# Side-chain replacements in a minibinder against an Alkalicoccobacillus flagellar protein

The target was a flagellar protein from Alkalicoccobacillus.

Target sequence: MSELANCSKCGSLYVQSFRSICSSCYKKQEEDFKLVSGYMRQKDHRMATMLDVCAHTGVEERTIRQFIREGRLLVAAFPNLGYPCESCGNMIQSKRLCAQCQRELNAEIASLTEQESTKSSTNPNRTKQSRLNQFL

Starting binder sequence: GREERRRELEARLAALLAMRAEVERMIEMVAVRFYALADNPNKSGDDEAEIQALGRINKALWQAKESLEKQMWETRQALAALN

A model of the two together, with the target as the first chain:
Amino acid sequence: MSELANCSKCGSLYVQSFRSICSSCYKKQEEDFKLVSGYMRQKDHRMATMLDVCAHTGVEERTIRQFIREGRLLVAAFPNLGYPCESCGNMIQSKRLCAQCQRELNAEIASLTEQESTKSSTNPNRTKQSRLNQFL
Amino acid sequence: GREERRRELEARLAALLAMRAEVERMIEMVAVRFYALADNPNKSGDDEAEIQALGRINKALWQAKESLEKQMWETRQALAALN
């Protein structure tokens, strides 16, 4: 049975699928990708900033950041094209977090998992380690 | 029977998960090579051609990943329908 869901981009109802966005938003996202990748393929745009790309393609920075974070758009050859780490604000060209913030997050998760294992001597079903491993 | 169908769908889902993991590893490998080449100040014309080829491969890998995710979703729907 087909179920309705709300598009995570525009909020409109659509028939639930493997995508979290409706077909209209998906088509716009794909057109935006073509515009950005086409602009960046041109050799004289190697030094473009995020502002330049946004201005010339009409694509929102948020959408361009999404393409880069996902690894769909590779930008290492564009030295002036970056965006801030979501944790510390340092400029990065991939993912959501810089390498340092990722290491700190991983260390905090490891410490928390160890702390929960030490605490959970009475009910194995409540062990955070088990739940975390299920997700990994 | 119903139980045999369930086992078939579960096996298919496991295979799809393994294939997606493989594609994700390939995406990571392509990204690592791409950034290493782009960062080289002594790039040759062959290096620049490889950078462009890696970009095309990355696009193809992302298309393959999306196809696998669609198939996984369809398989999960079929499993749910058996209940």

All structures and binding effects described here were computed, not measured.

## Step 1: A38->T/W62->R

The replacements A38->T/W62->R seemed to leave predicted affinity far below that of the starting design, which remained the template. In the binder's first helix, A38 had rested against target A76 and A77. In its second, W62 had covered target E70, G71 and R72 and hydrogen-bonded to the G71 backbone. The variant could not be placed reliably. Branched threonine may have crowded a close fit, or arginine may have been repelled by target R72.

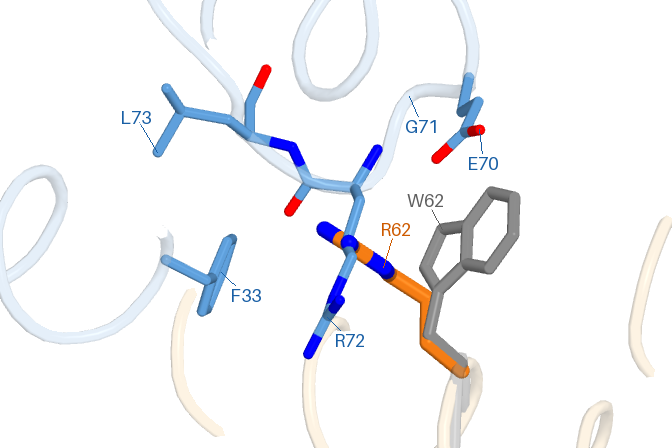
W62->R laid onto the template's pose near target F33 and E70 to L73, with the old side chain gray, the new one orange and target residues blue. Here and below, any dashes link polar atoms that lie close in one sampled model; the description keeps to bonds found in a majority of the models.

## Step 2: E66->A

With E66->A, the computed affinity fell steeply, and the replacement was dropped. From the second helix, binder E66 had formed a salt bridge with target R19, hydrogen-bonded to Y26 and lain against F18 and Y26. No dependable binding mode emerged for the variant. Alanine lacks both the reach and the charge of glutamate, and either loss could have mattered.

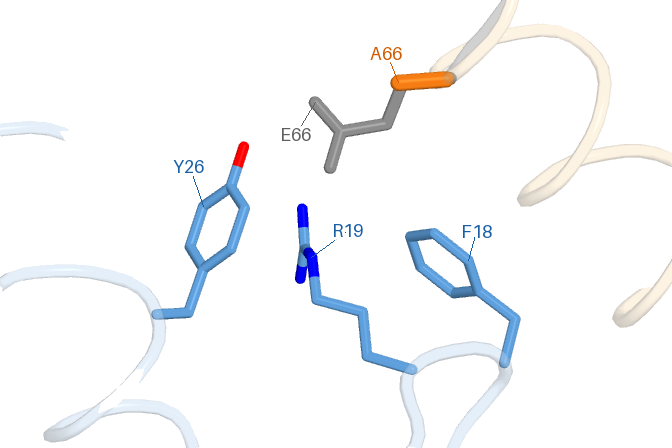
E66->A beside target F18, R19 and Y26.

## Step 3: W62->N/W73->G

With W62->N/W73->G in place, the modelled binder plausibly bound far worse, and the template was kept. Both tryptophans projected from the second helix, W62 onto target E70 to R72 and W73 onto target Q16, S17 and F18. Without them the binder's position was uncertain. Small residues probably could not cover these loops as the broad rings had, and glycine may also have loosened the helix.

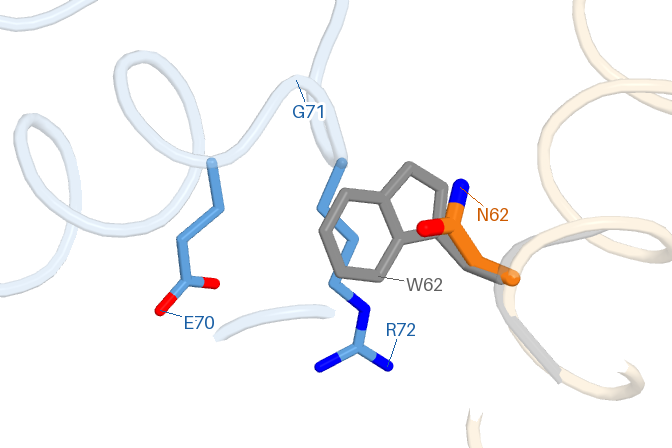
W62->N laid onto the template's pose, with target E70, G71 and R72.

## Step 4: Y35->M/K70->F

The binder with Y35->M/K70->F was expected to bind less avidly than the template and was set aside. Y35, in the first helix, had touched target A76 and hydrogen-bonded to the backbone of target Q93, while binder K70, in the second, had leaned on target F18. Methionine has no hydroxyl to offer, but with two replacements and no trustworthy complex, the cause remained open.

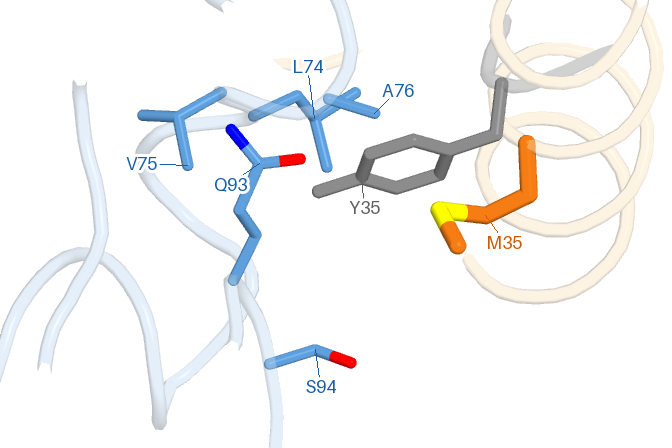
Y35->M among target L74, V75, A76, Q93 and S94.

## Step 5: E66->M

By the model's reckoning, the E66->M variant was a weaker binder than the template, which stayed unchanged. Its placement was unresolved. Methionine is long enough, in principle, to reach target F18 and Y26, but it cannot reproduce glutamate's salt bridge with target R19 or its strong hydrogen bonding to Y26. Taken with the alanine result, this suggested that the carboxylate itself mattered.

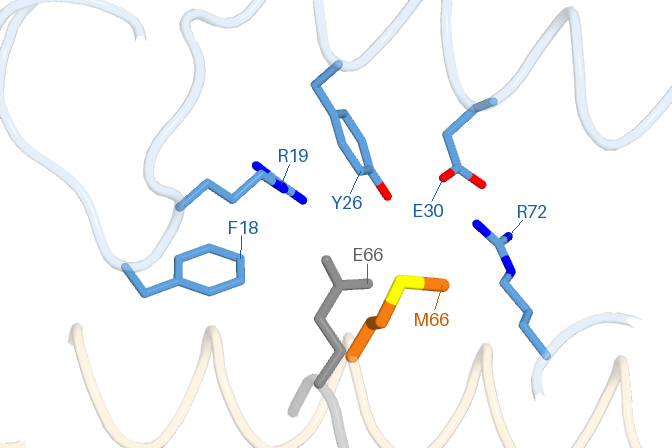
E66->M with target F18, R19, Y26, E30 and R72.

## Step 6: A31->F/K70->R

The A31->F/K70->R mutant looked about equal to the template in predicted affinity and was not adopted. In the first helix, A31 had only grazed target L74, whereas phenylalanine lay against target S94. At binder position 70, arginine met target F18 as lysine had. The larger ring and the exchange of basic residues either mattered little or offset each other.

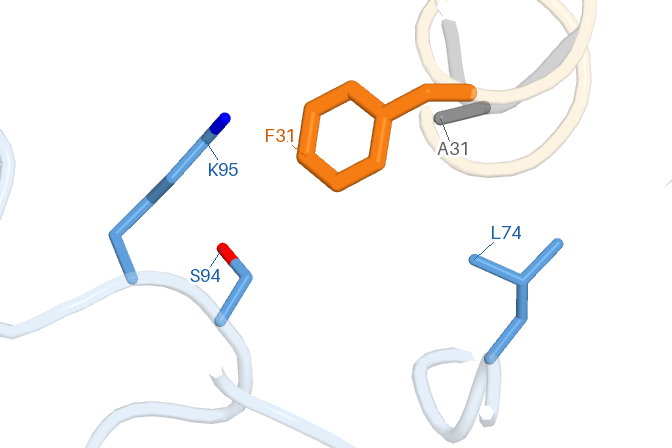
A31->F near target L74, S94 and K95.

## Step 7: I27->R

It appeared that I27->R left the predicted affinity higher, and this variant became the template. I27, in the first helix, had made no lasting contact, but arginine reached the backbone of target E70 and hydrogen-bonded to it. A long side chain tipped with donors suits an exposed loop carbonyl. That bond presumably outweighed the losses elsewhere: binder W62 gave up its packing and hydrogen bond with target G71, and binder E66 drew away from target F18.

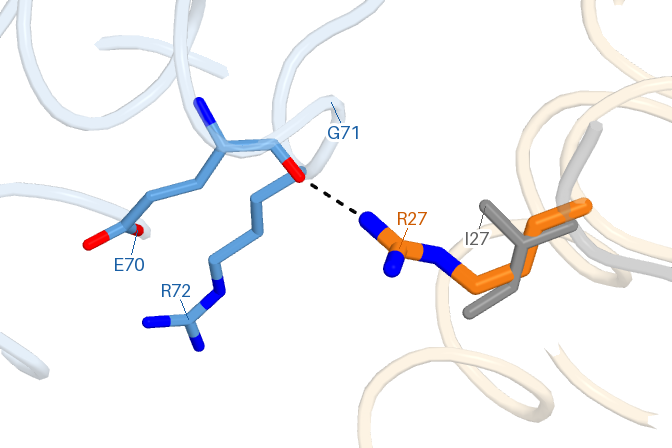
I27->R beside target E70, G71 and R72.

## Step 8: K59->E/W73->Y

With K59->E/W73->Y, the computed affinity rose, and both second-helix replacements joined R27 in the template. K59 had lacked a steady partner. Glutamate lay against target F33 and formed a salt bridge with target R72, although it also approached the like charge of target E30. Y73 kept a ring against target S17 and F18 and hydrogen-bonded to the Q16 backbone, while binder W62 lost touch with target E70. The new charge pair was a plausible source of the gain, but its share could not be separated from the tyrosine's.

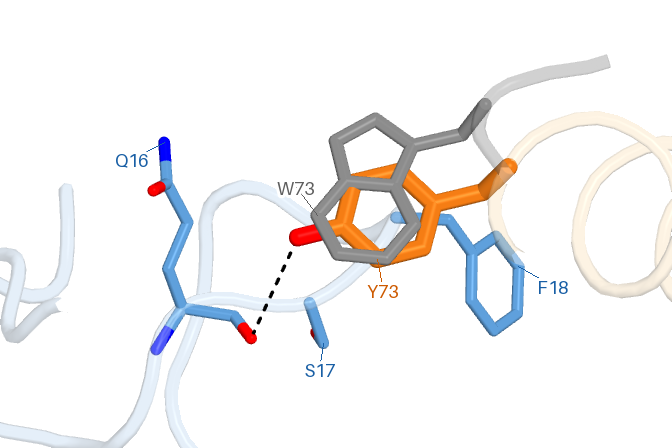
W73->Y with target Q16, S17 and F18.

## Step 9: E28->M/E59->L

Carrying E28->M/E59->L, the binder plausibly bound far worse in the model, so the template stood. In the first helix, E28 had by now only brushed target K95, and methionine found no regular partner. L59 still touched target F33 but could not pair with target R72. Hydrophobic contact at binder position 59 thus seemed a poor substitute for the salt bridge, though removing E28 may also have contributed.

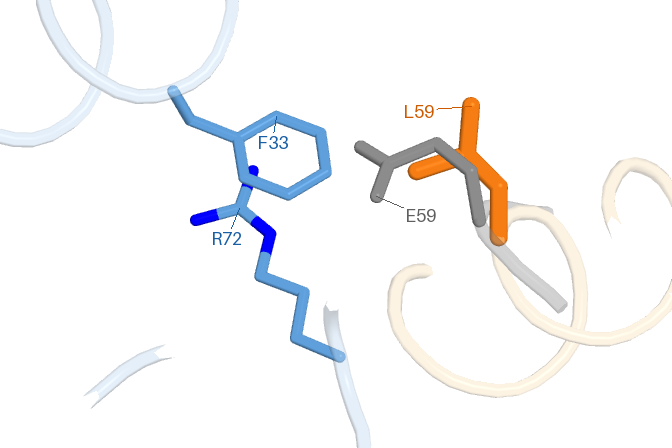
E59->L beside target F33 and R72.

## Step 10: E59->M/E69->K

The E59->M/E69->K binder was predicted to bind far less avidly than the template and was discarded. It settled into no convincing arrangement. Methionine removed the charge that had paired with target R72, and lysine reversed that of binder E69, a second-helix neighbour of target F18. A more positive helix may have been ill suited to a target surface bearing R19 and R72.

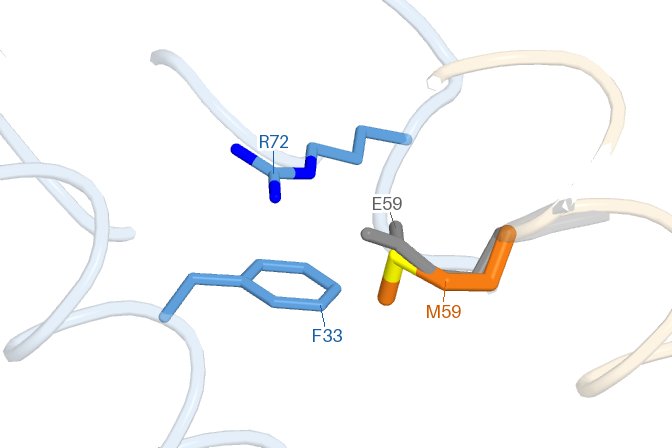
E59->M laid onto the template's pose, with target F33 and R72.

## Step 11: Q52->L/E59->D

The model judged the Q52->L/E59->D variant a weaker binder than the template, and it went no further. Q52, in the second helix, had made glancing contact with target R41 and R46, which leucine did not maintain. D59 stayed against target F33, but its salt bridge was with target R41 instead of R72. Aspartate is one methylene shorter than glutamate, so reach may have mattered as well as charge, although the leucine could have shared the blame.

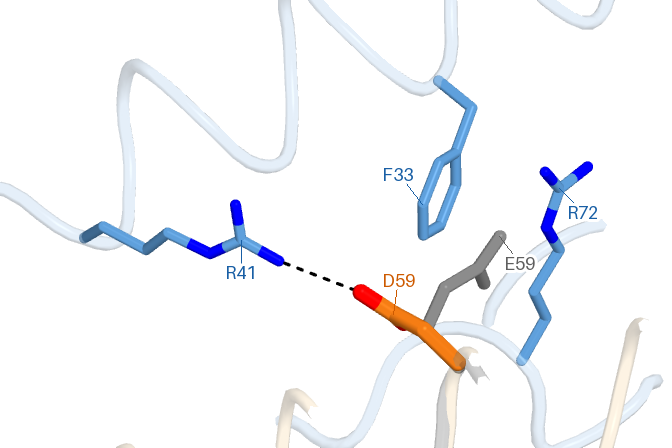
E59->D among target F33, R41 and R72.

## Step 12: A31->E/Y73->I

The A31->E/Y73->I mutant looked, frankly, like a large setback in predicted binding, and the template was retained. The decline came even though E31 packed against target L74 and formed a salt bridge with target K95. I73 touched target F18 but lost the tyrosine's contacts with Q16 and S17, and binder R27 shifted its hydrogen bond from the backbone of target E70 to that of G71. A short, branched side chain may have covered the target's Q16 to F18 loop less well than a flat ring.

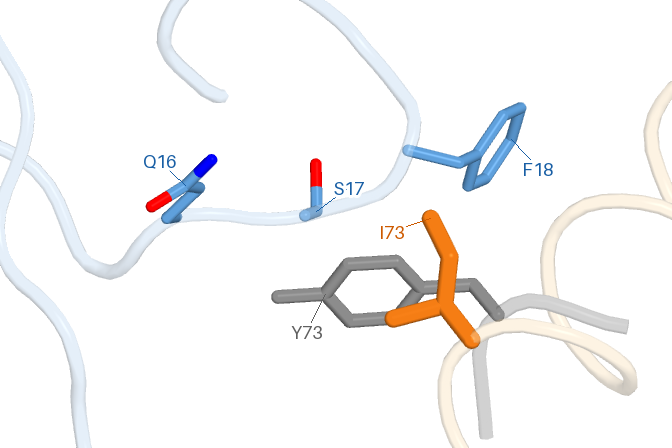
Y73->I beside target Q16, S17 and F18.

## Step 13: F34->L/E59->K

F34->L/E59->K seemed to leave the modelled affinity lower, and neither replacement was kept. In the first helix, F34 had spanned target L74, A76 and A77, whereas the smaller leucine missed A77. Lysine, restored at binder position 59, again found no stable partner, forfeiting target F33 and R72. Either loss could have explained the decline.

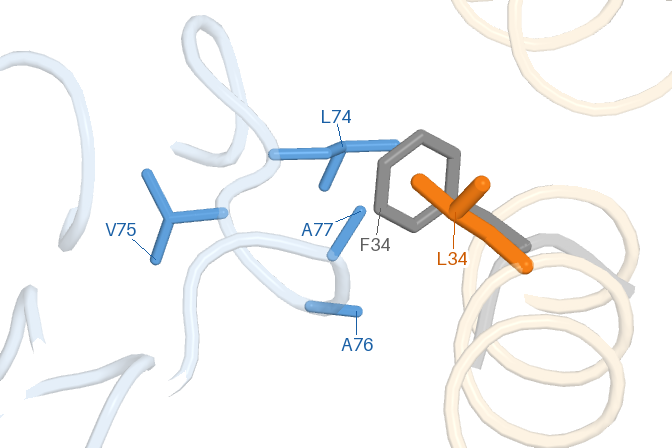
F34->L with target L74, V75, A76 and A77.

## Step 14: F34->Y/K70->E

With F34->Y/K70->E, the predicted affinity increased, and the pair entered the template. Y34 kept its ring against target L74 and A76 and added hydrogen bonds to the backbone of L74 and A77. Tyrosine plausibly suited a loop that presented both nonpolar side chains and accessible peptide groups.

Binder E70 lay against target F18 as lysine had, and its negative charge may have complemented the target's arginines, so neither replacement could take sole credit. Elsewhere, binder W62 regained contact with target E70, and binder Y73 lost its hydrogen bond to target Q16.

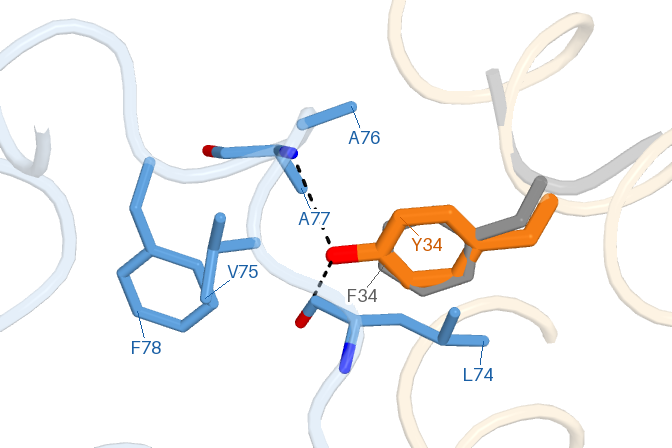
F34->Y alongside target L74 to F78.

## Step 15: Y35->V/K43->M

With Y35->V/K43->M in place, the modelled binder plausibly bound about as well as the template, which was left unchanged. Valine only skimmed target A76, where Y35 had packed. In the binder's loop, K43 had held no steady contact, and methionine scarcely reached target R46. Binder Y34 gained contact with target V75, perhaps compensating for the smaller neighbour. A ring at binder position 35 appeared dispensable in this setting.

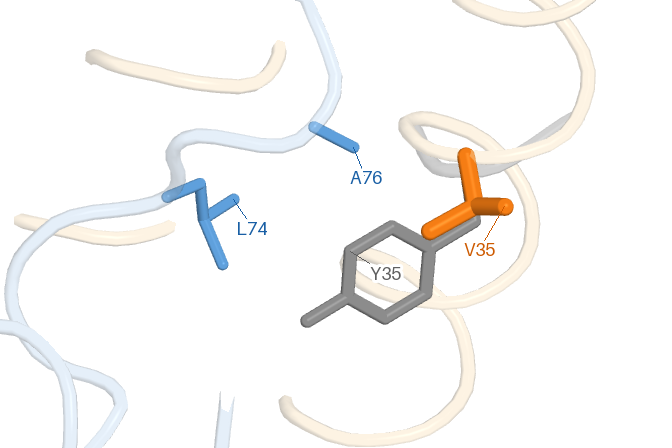
Y35->V near target L74 and A76.

## Step 16: N58->I/Y73->M

The binder with N58->I/Y73->M was expected to bind far less avidly than the template and was rejected. From the second helix, N58 had hydrogen-bonded to the backbone of target G71 and R72 while touching L74. Isoleucine packed against target R72 and L74 but probably left those backbone groups unsatisfied. M73 preserved contact with target S17 and F18, though without an aromatic face. Binder Y34 gained a hydrogen bond to the backbone of target A76, and binder W62 parted from target E70. The missing amide, the missing ring or both may have been responsible.

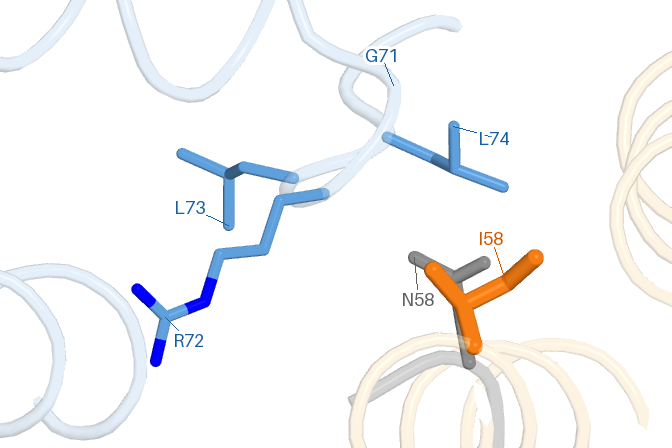
N58->I with target G71, R72, L73 and L74.

## The resulting design

The best design was the template from step 14, carrying I27->R/F34->Y/K59->E/K70->E/W73->Y. Its predicted binding was far better than that of the starting design.

Final binder sequence: GREERRRELEARLAALLAMRAEVERMREMVAVRYYALADNPNKSGDDEAEIQALGRINEALWQAKESLEEQMYETRQALAALN

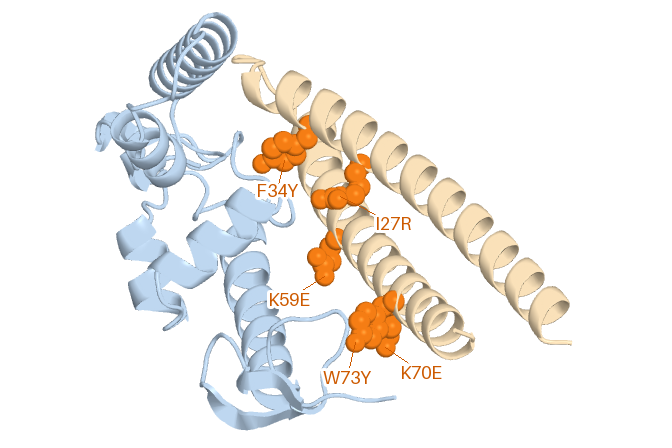
The whole final complex, with the target pale blue, the binder pale orange and side chains that differ from the start as orange spheres.

## What the predictions favored

Along the target's E70 to A77 stretch, the predictions favored backbone hydrogen bonds surrounded by close packing. The binder supplied the bonds through a long donor at R27, a hydroxyl-bearing ring at Y34 and an amide at N58, and the packing through W62, Y35, I51 and the small A38.

Opposite target R19 and R72, they favored glutamates at binder positions 66 and 59, respectively. Binder E48 also paired with target R46, and binder Q63 hydrogen-bonded to target E30, though neither was varied. Against target S17 and F18, the preferred designs kept an aromatic ring at binder position 73, with binder E69 and E70 also resting on F18.

Binder positions 31, 35, 43 and 70 tolerated some variation. The predictions argued most directly against removing the carboxylate of E66. On the less certain evidence of paired replacements, they also disfavored shortening, neutralizing or reversing E59, making N58 hydrophobic, and giving up the rings at positions 34, 62 and 73.